Interviewer: What is the target?

Designer: It is the chi subunit of DNA polymerase III from Verticiella, or possibly one domain of it.

Interviewer: The target's sequence is: MADVHFSFNAPDRLLTACHLAAAHYREGGRLAVYCSDKRRLHAYNRLLWEYERGAFVPHLPAADPLAERTPIVLYDSPPPAEARIVLNLDDACVPEAQAYERILEVVGGGDAERERARRRWRDYQQAGHTIHRQDIANAE

The starting design, a 67-residue minibinder, is: QSLDEYFDELEQERMEKIERFAREELGDDDEEEREELVEQFMENFREFVRERKREVEEEEGEDEDEQ

Backbone model:
Amino acid sequence: MADVHFSFNAPDRLLTACHLAAAHYREGGRLAVYCSDKRRLHAYNRLLWEYERGAFVPHLPAADPLAERTPIVLYDSPPPAEARIVLNLDDACVPEAQAYERILEVVGGGDAERERARRRWRDYQQAGHTIHRQDIANAE
Amino acid sequence: QSLDEYFDELEQERMEKIERFAREELGDDDEEEREELVEQFMENFREFVRERKREVEEEEGEDEDEQ
């Protein structure tokens, strides 16, 4: 059973994910980012370098031999259970979600993304995971 | 500021942060491992720079009427 944290009303899913990864790194944590869509994961890799002038979020793909020395690791297949915390950028739920302590979800803009996120929310809830909500628009 | 100058400055800034991160992460650990970690981050960053430059050049070529 995992704690699943949904951040709602994000104007841009990937940009919000960059801010979440940065916050996690600044707190001294490790974060596995999961997305089976290789193009989306590649776009996220690039965005982490440029999303904000002056920001630095150390990250490498999981295939890199030194990924385990890196706080943010990008996975195109399910992260190992030892990751503990997974940021999901996929369209579907993180596979075997019960293996992890925490899952971070971001609901981006647009009807299609919101519909897919509602399906993920229902699937996590039906699997018995605890759901936590945060409205990004009110975080100002 | 030219595109090349912009990315050269960005690379210098990133290199400094990457080197600091590697020293803080590995401490007195193997200096060879620390240098290798810096190189892996810089390879990832330079790939990003190459792709971004290519995209900007393609956009300028598409939008500019140079002839």

Where does it sit?

Designer: Two of its helices lie across a site running from the target's His42, Arg46 and Trp49, past Phe56, Pro58 and Leu60, to Leu66 and Arg69. All structures and binding outcomes here come from computer prediction, with nothing measured experimentally.

Interviewer: Take the binder's Arg52 to Leu, in helix 2. The arginine forms a salt bridge with the target's Glu50 but sits near its like-charged Arg46.

Designer: That is predicted to impair binding. Leucine only grazes Arg46 and cannot pair with Glu50, so the bridge is probably worth more than the repulsion costs.

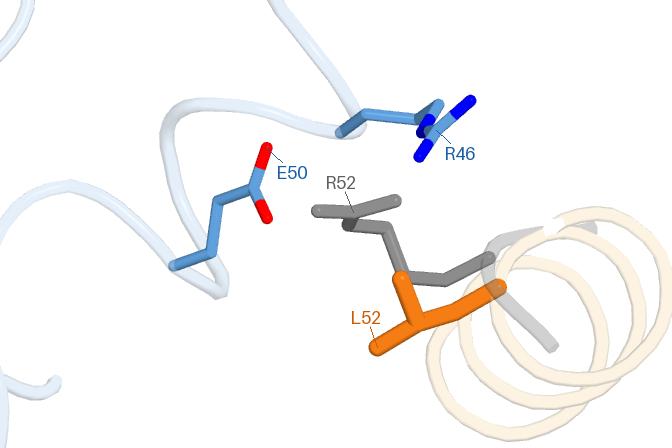
Binder Arg52 to Leu beside the target's Arg46 and Glu50, with the old side chain gray, the new one orange and target residues blue. The close-ups each come from a single predicted structure, whose polar contacts are dashed; the text counts only contacts that most of the models share.

Interviewer: What about Phe45 to Val, where the binder's ring rests against the target's Trp49?

Designer: Computed binding goes down. Valine still reaches Trp49, but its small side chain likely covers less of the tryptophan.

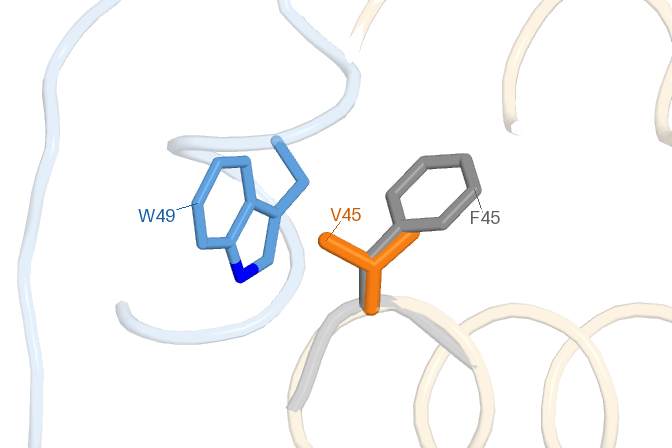
Binder Phe45 to Val, with the target's Trp49.

Interviewer: The binder's Phe41, in helix 2, touches the target's Trp49, Pro58, His59, Leu60 and Thr70. And Phe41 to Tyr?

Designer: It is predicted to be deleterious. Tyrosine gains a hydrogen bond to Thr70 but leaves Trp49 and His59. Accommodating the hydroxyl may shift the ring within this largely nonpolar patch.

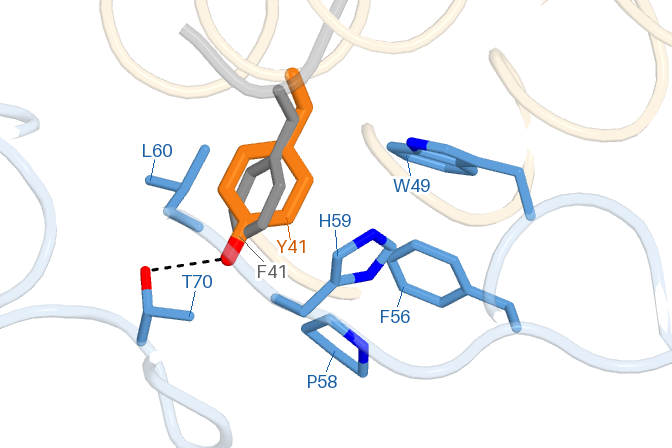
Binder Phe41 to Tyr among the target's Trp49, Pro58, His59, Leu60 and Thr70.

Interviewer: In helix 1, the binder's Tyr6 just brushes the target's Arg53. What does Tyr6 to Ile do?

Designer: It is predicted to be neutral. Isoleucine makes no lasting contact, and the binder's Glu13 loses its salt bridge to Arg53, suggesting that this edge contributes little.

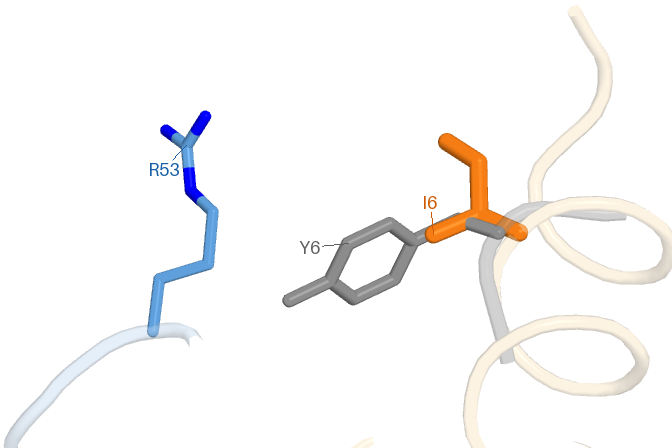
Binder Tyr6 to Ile near the target's Arg53.

Interviewer: Consider Glu13 to Pro with Glu51 to Leu. The binder's Glu13 pairs with the target's Arg53, while Glu51, in helix 2, hydrogen-bonds to the target's His42 and pairs with its Arg46.

Designer: Together they are predicted to impair binding. Proline has no stable contact, and leucine merely leans on Arg46. The lost polar bonds could be responsible, as could proline disturbing helix 1.

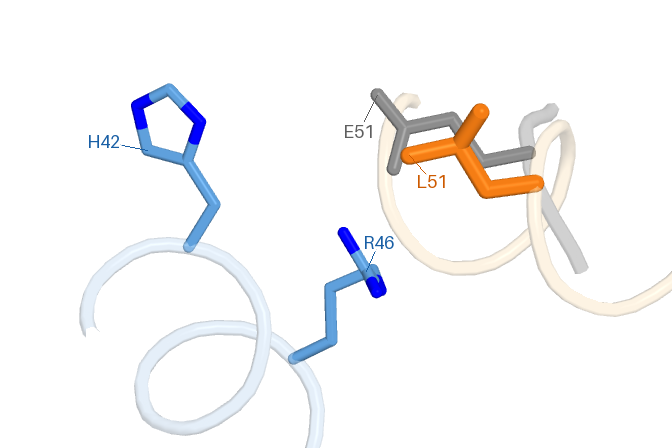
Binder Glu51 to Leu, with the target's His42 and Arg46.

Interviewer: How about Lys17 to Arg in helix 1? The lysine hydrogen-bonds to the backbone of the target's Gly54 and lies against its Phe56.

Designer: Computed binding hardly moves. Arginine keeps both contacts, as suits another long side chain tipped with hydrogen-bond donors.

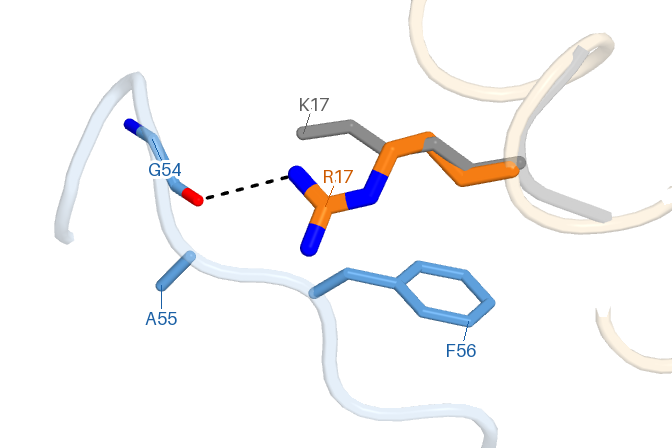
Binder Lys17 to Arg beside the target's Gly54, Ala55 and Phe56.

Interviewer: Now Phe21 to Trp with Phe48 to Glu. The binder's Phe21, in helix 1, nestles among the target's Tyr25, Phe56, Pro58 and Pro71. Phe48, in helix 2, covers the target's Arg46, Trp49 and Glu50.

Designer: The pair is predicted to be severely deleterious. The binder cannot be placed reliably, so its new contacts are unknown. Tryptophan might crowd its pocket, or glutamate might fit poorly beside Trp49 and Glu50.

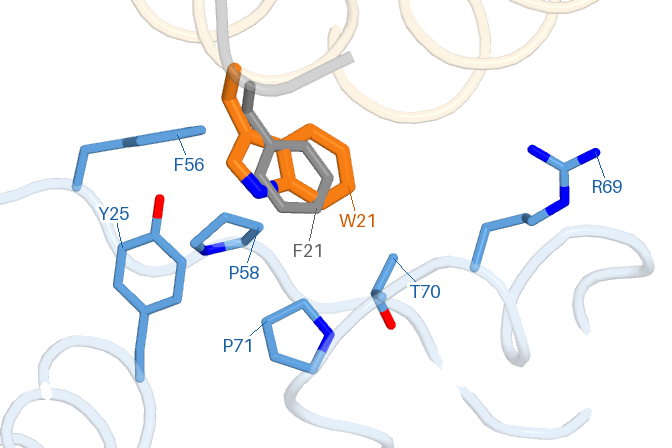
Binder Phe21 to Trp, with the target's Tyr25, Phe56, Pro58 and Pro71.

Interviewer: What of Glu13 to Arg with Glu33 to Pro? These binder glutamates form salt bridges with the target's Arg53 and Arg69, respectively.

Designer: Computed binding drops. Both bridges go, and the new arginine faces Arg53's like charge. Proline makes no persistent contact and may strain helix 2. Their separate effects cannot be told apart.

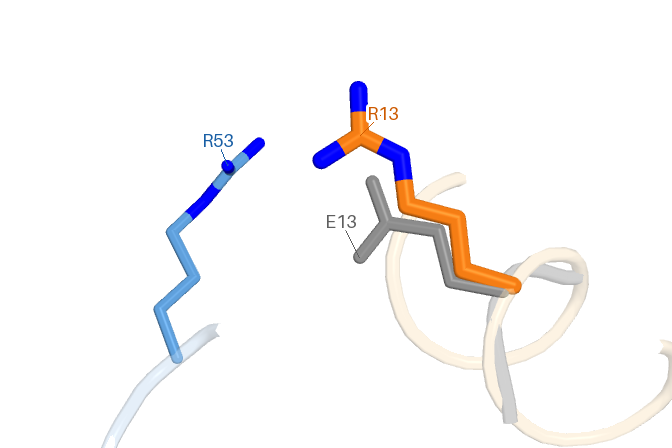
Binder Glu13 to Arg near the target's Arg53.

Interviewer: The binder's Leu26, in helix 1, lies against the target's Arg69. How does Leu26 to Gln fare?

Designer: The mutation is predicted to impair binding. Glutamine keeps the contact and even adds a hydrogen bond to Arg69's backbone. Perhaps a nonpolar neighbor suits the arginine's hydrocarbon stem better, since polar groups pay to shed water.

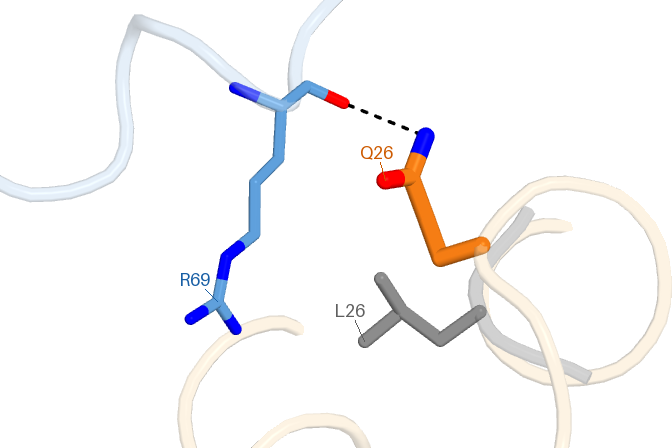
Binder Leu26 to Gln, with the target's Arg69.

Interviewer: Take Lys17 to Leu with Asn44 to Ile. The lysine contacts the target's Gly54 and Phe56. The binder's Asn44, in helix 2, touches the target's Trp49 and hydrogen-bonds to its Asn45 and His59 backbone.

Designer: This variant is predicted to be neutral. Both positions lose their hydrogen bonds, but leucine stays against Phe56, and isoleucine meets Trp49 and the target's Leu60. Nonpolar contact may make up the difference.

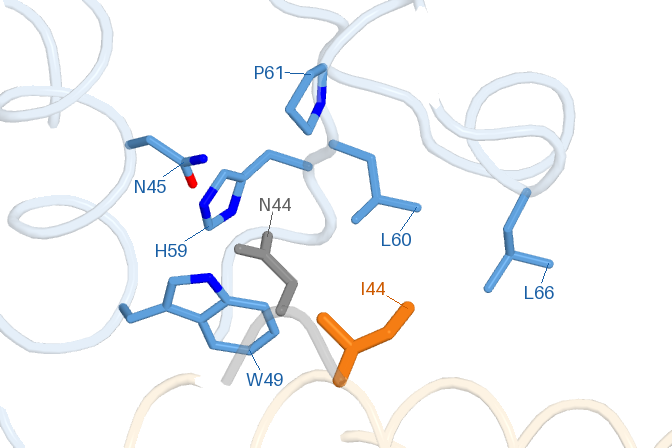
Binder Asn44 to Ile among the target's Asn45, Trp49, His59 and Leu60.

Interviewer: And Leu26 to Phe, replacing the binder leucine beside the target's Arg69?

Designer: That is predicted to improve binding, and it becomes the best design so far. Phenylalanine also lies against Arg69, plausibly offering a broader surface and an aromatic face that attracts positive charge. The binder's Asn44 loses its hydrogen bonds, so they appear dispensable.

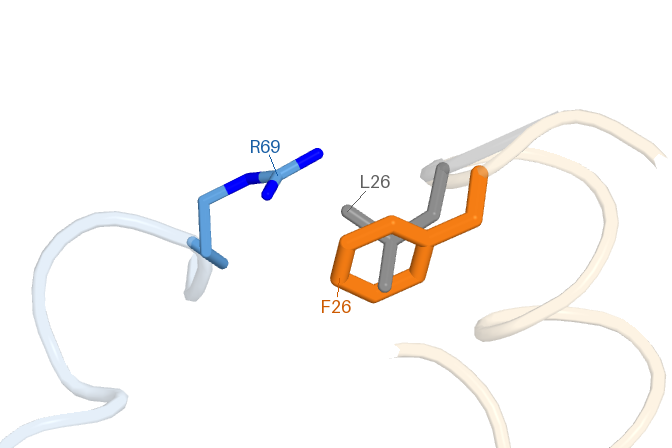
Binder Leu26 to Phe, with the target's Arg69.

Interviewer: With Phe26 in place, what does Lys17 to Met do to the binder's hold on the target's Gly54 and Phe56?

Designer: Computed binding goes down. Methionine keeps Phe56 but cannot donate the hydrogen bond to Gly54. That loss may matter, though leucine lost it too in a neutral variant, where the accompanying Ile44 could have compensated.

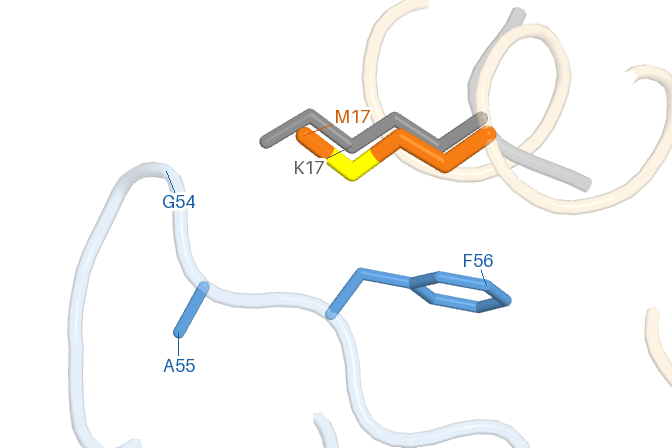
Binder Lys17 to Met beside the target's Gly54, Ala55 and Phe56.

Interviewer: Suppose Lys17 to Met comes with Phe48 to Thr, replacing the binder ring over the target's Arg46, Trp49 and Glu50.

Designer: Against the best design so far, that is predicted to be deleterious. Methionine touches the target's Gly54, Ala55 and Phe56 without a hydrogen bond. Threonine reaches only Arg46, and the binder's Glu51 loses its salt bridge. Methionine alone already lowers computed binding, so threonine's share is unclear.

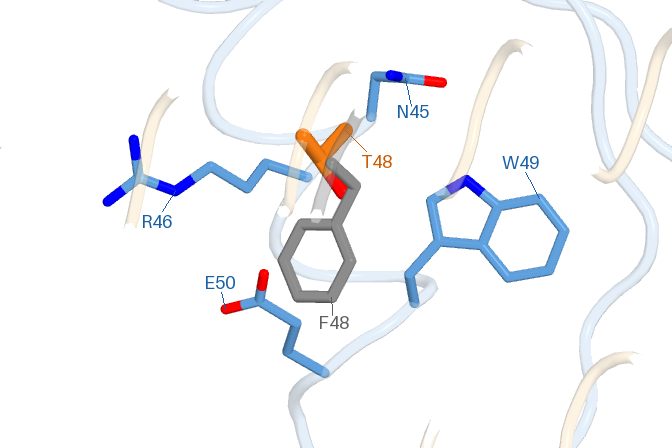
Binder Phe48 to Thr, with the target's Arg46, Trp49 and Glu50.

Interviewer: What about Glu51 to Asp? The binder's glutamate hydrogen-bonds to the target's His42 and forms a salt bridge with its Arg46.

Designer: Computed binding falls sharply. Aspartate keeps the His42 bond and touches Arg46, but the salt bridge is gone. Being one carbon shorter, it probably cannot position its charge to serve both partners.

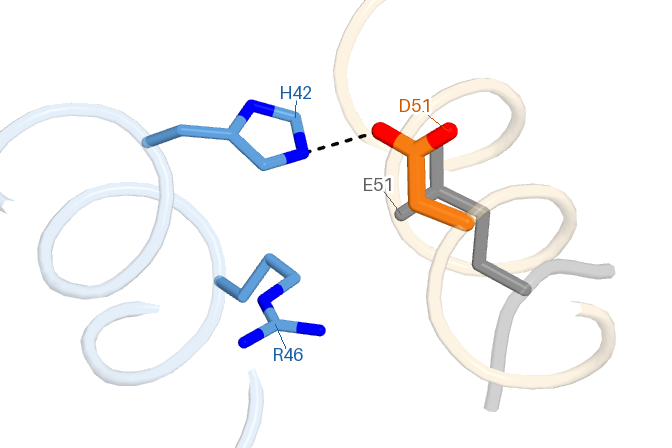
Binder Glu51 to Asp, with the target's His42 and Arg46.

Interviewer: Now Leu10 to Phe with Phe41 to Leu. The binder's Leu10, in helix 1, has no regular target contact, while Phe41 here touches the target's Trp49, Pro58 and Leu60.

Designer: The combination is predicted to be beneficial, and both mutations join the best design so far. Phe10 skims Trp49, and Leu41 sits against the target's Leu60 and Thr70. The binder's Phe21 also gains Thr70, and its Leu37 reaches the target's Arg69. A smaller residue at 41 may let the helices settle closer, but neither mutation can be credited alone.

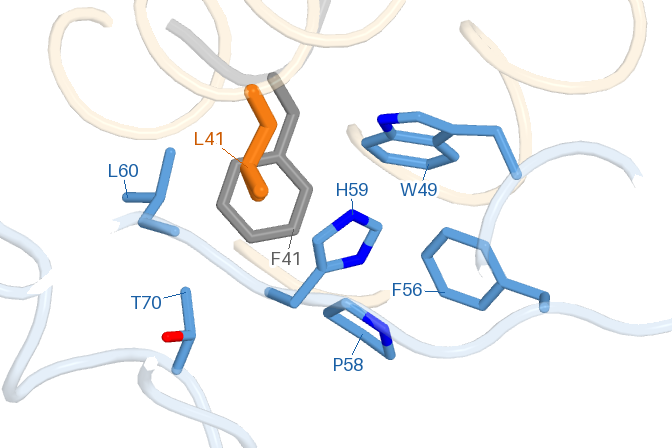
Binder Phe41 to Leu among the target's Trp49, Pro58, Leu60 and Thr70.

Interviewer: From there, consider Phe21 to Trp with Phe48 to Thr. The binder's Phe21 contacts the target's Tyr25, Phe56, Pro58, Thr70 and Pro71, and Phe48 its Arg46, Trp49 and Glu50.

Designer: They are predicted to impair binding. Tryptophan keeps all those neighbors. Threonine keeps Arg46 and Trp49 but loses Glu50, as does the binder's Arg52. Thinner coverage at 48 is a plausible cause, though tryptophan's bulk may contribute.

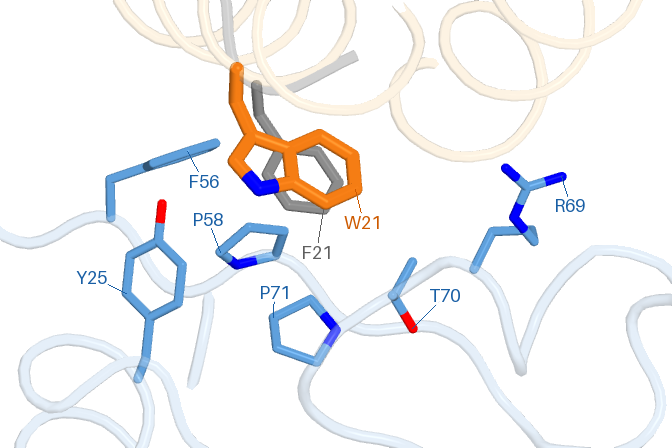
Binder Phe21 to Trp among the target's Tyr25, Phe56, Pro58, Thr70 and Pro71.

Interviewer: How about Leu37 to Ala with Phe48 to Met? The binder's Leu37, in helix 2, meets the target's Leu66 and Arg69, while Phe48 spans its Arg46, Trp49 and Glu50.

Designer: Computed binding stays about level, so neither is kept. Alanine scarcely reaches Leu66, but methionine retains all of phenylalanine's partners. A long nonpolar side chain seems able to replace the ring at 48.

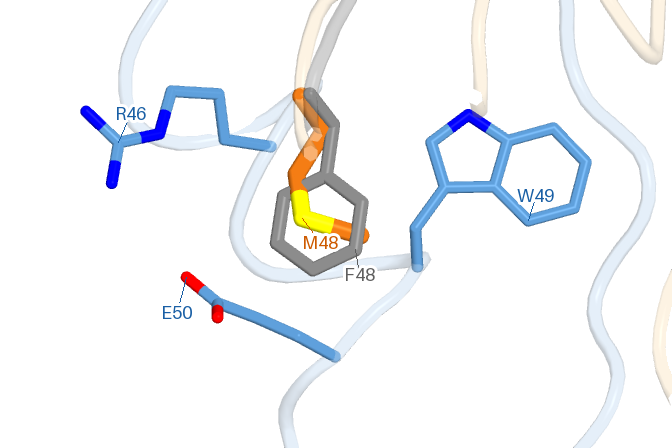
Binder Phe48 to Met, with the target's Arg46, Trp49 and Glu50.

Interviewer: And Phe26 to Leu with Leu41 to Val? The binder's Phe26 lies against the target's Arg69, and Leu41 against its Leu60 and Thr70.

Designer: This is predicted to be neutral and is not carried forward. Leucine still touches Arg69, while valine keeps Leu60 and trades Thr70 for the target's Trp49. Given phenylalanine's earlier advantage at 26, valine may offset a loss, but the contacts do not settle it.

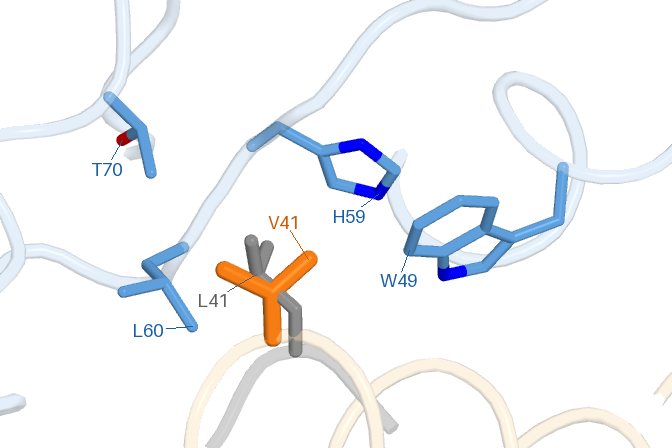
Binder Leu41 to Val among the target's Trp49, Leu60 and Thr70.

Interviewer: Which design is best overall?

Designer: The one combining Leu10 to Phe, Leu26 to Phe and Phe41 to Leu. It is predicted to bind far better than the start, with a confidently modelled interface.

Its sequence is: QSLDEYFDEFEQERMEKIERFAREEFGDDDEEEREELVEQLMENFREFVRERKREVEEEEGEDEDEQ

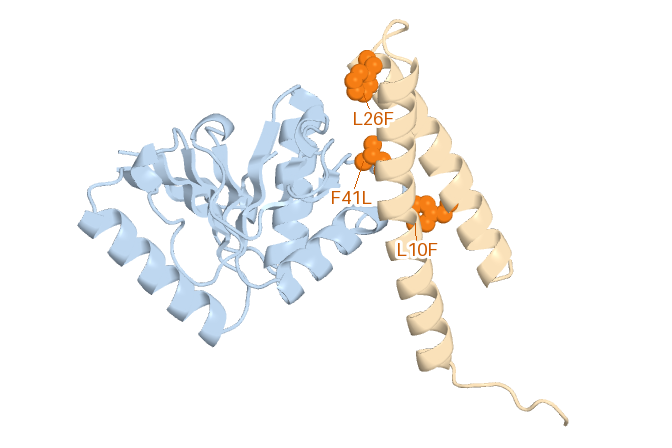
The final complex, with the target pale blue, the binder pale orange and side chains that differ from the start as orange spheres.

Interviewer: What does this target want from a binder?

Designer: The predictions favor a nonpolar center with well-placed charges around it. On the binder, that means Phe21 in the pocket by the target's Tyr25 and Phe56, Phe45 against the target's Trp49, and phenylalanine or perhaps methionine at 48. An aromatic ring at 26 suits the target's Arg69. Leucine or valine at 41 suits the target's Leu60, though both appear only alongside Phe10.

Among the binder's polar positions, they favor a full-length glutamate at 51 for the target's His42 and Arg46, arginine at 52 for its Glu50, and lysine or arginine at 17 for its Gly54 backbone.

They disfavor shortening the binder's Glu51 or Phe45, putting glutamine at 26 or tyrosine at 41, and, less certainly, placing small or charged residues at 48 or prolines in the helices. An extra hydrogen bond is not by itself enough to raise computed binding here.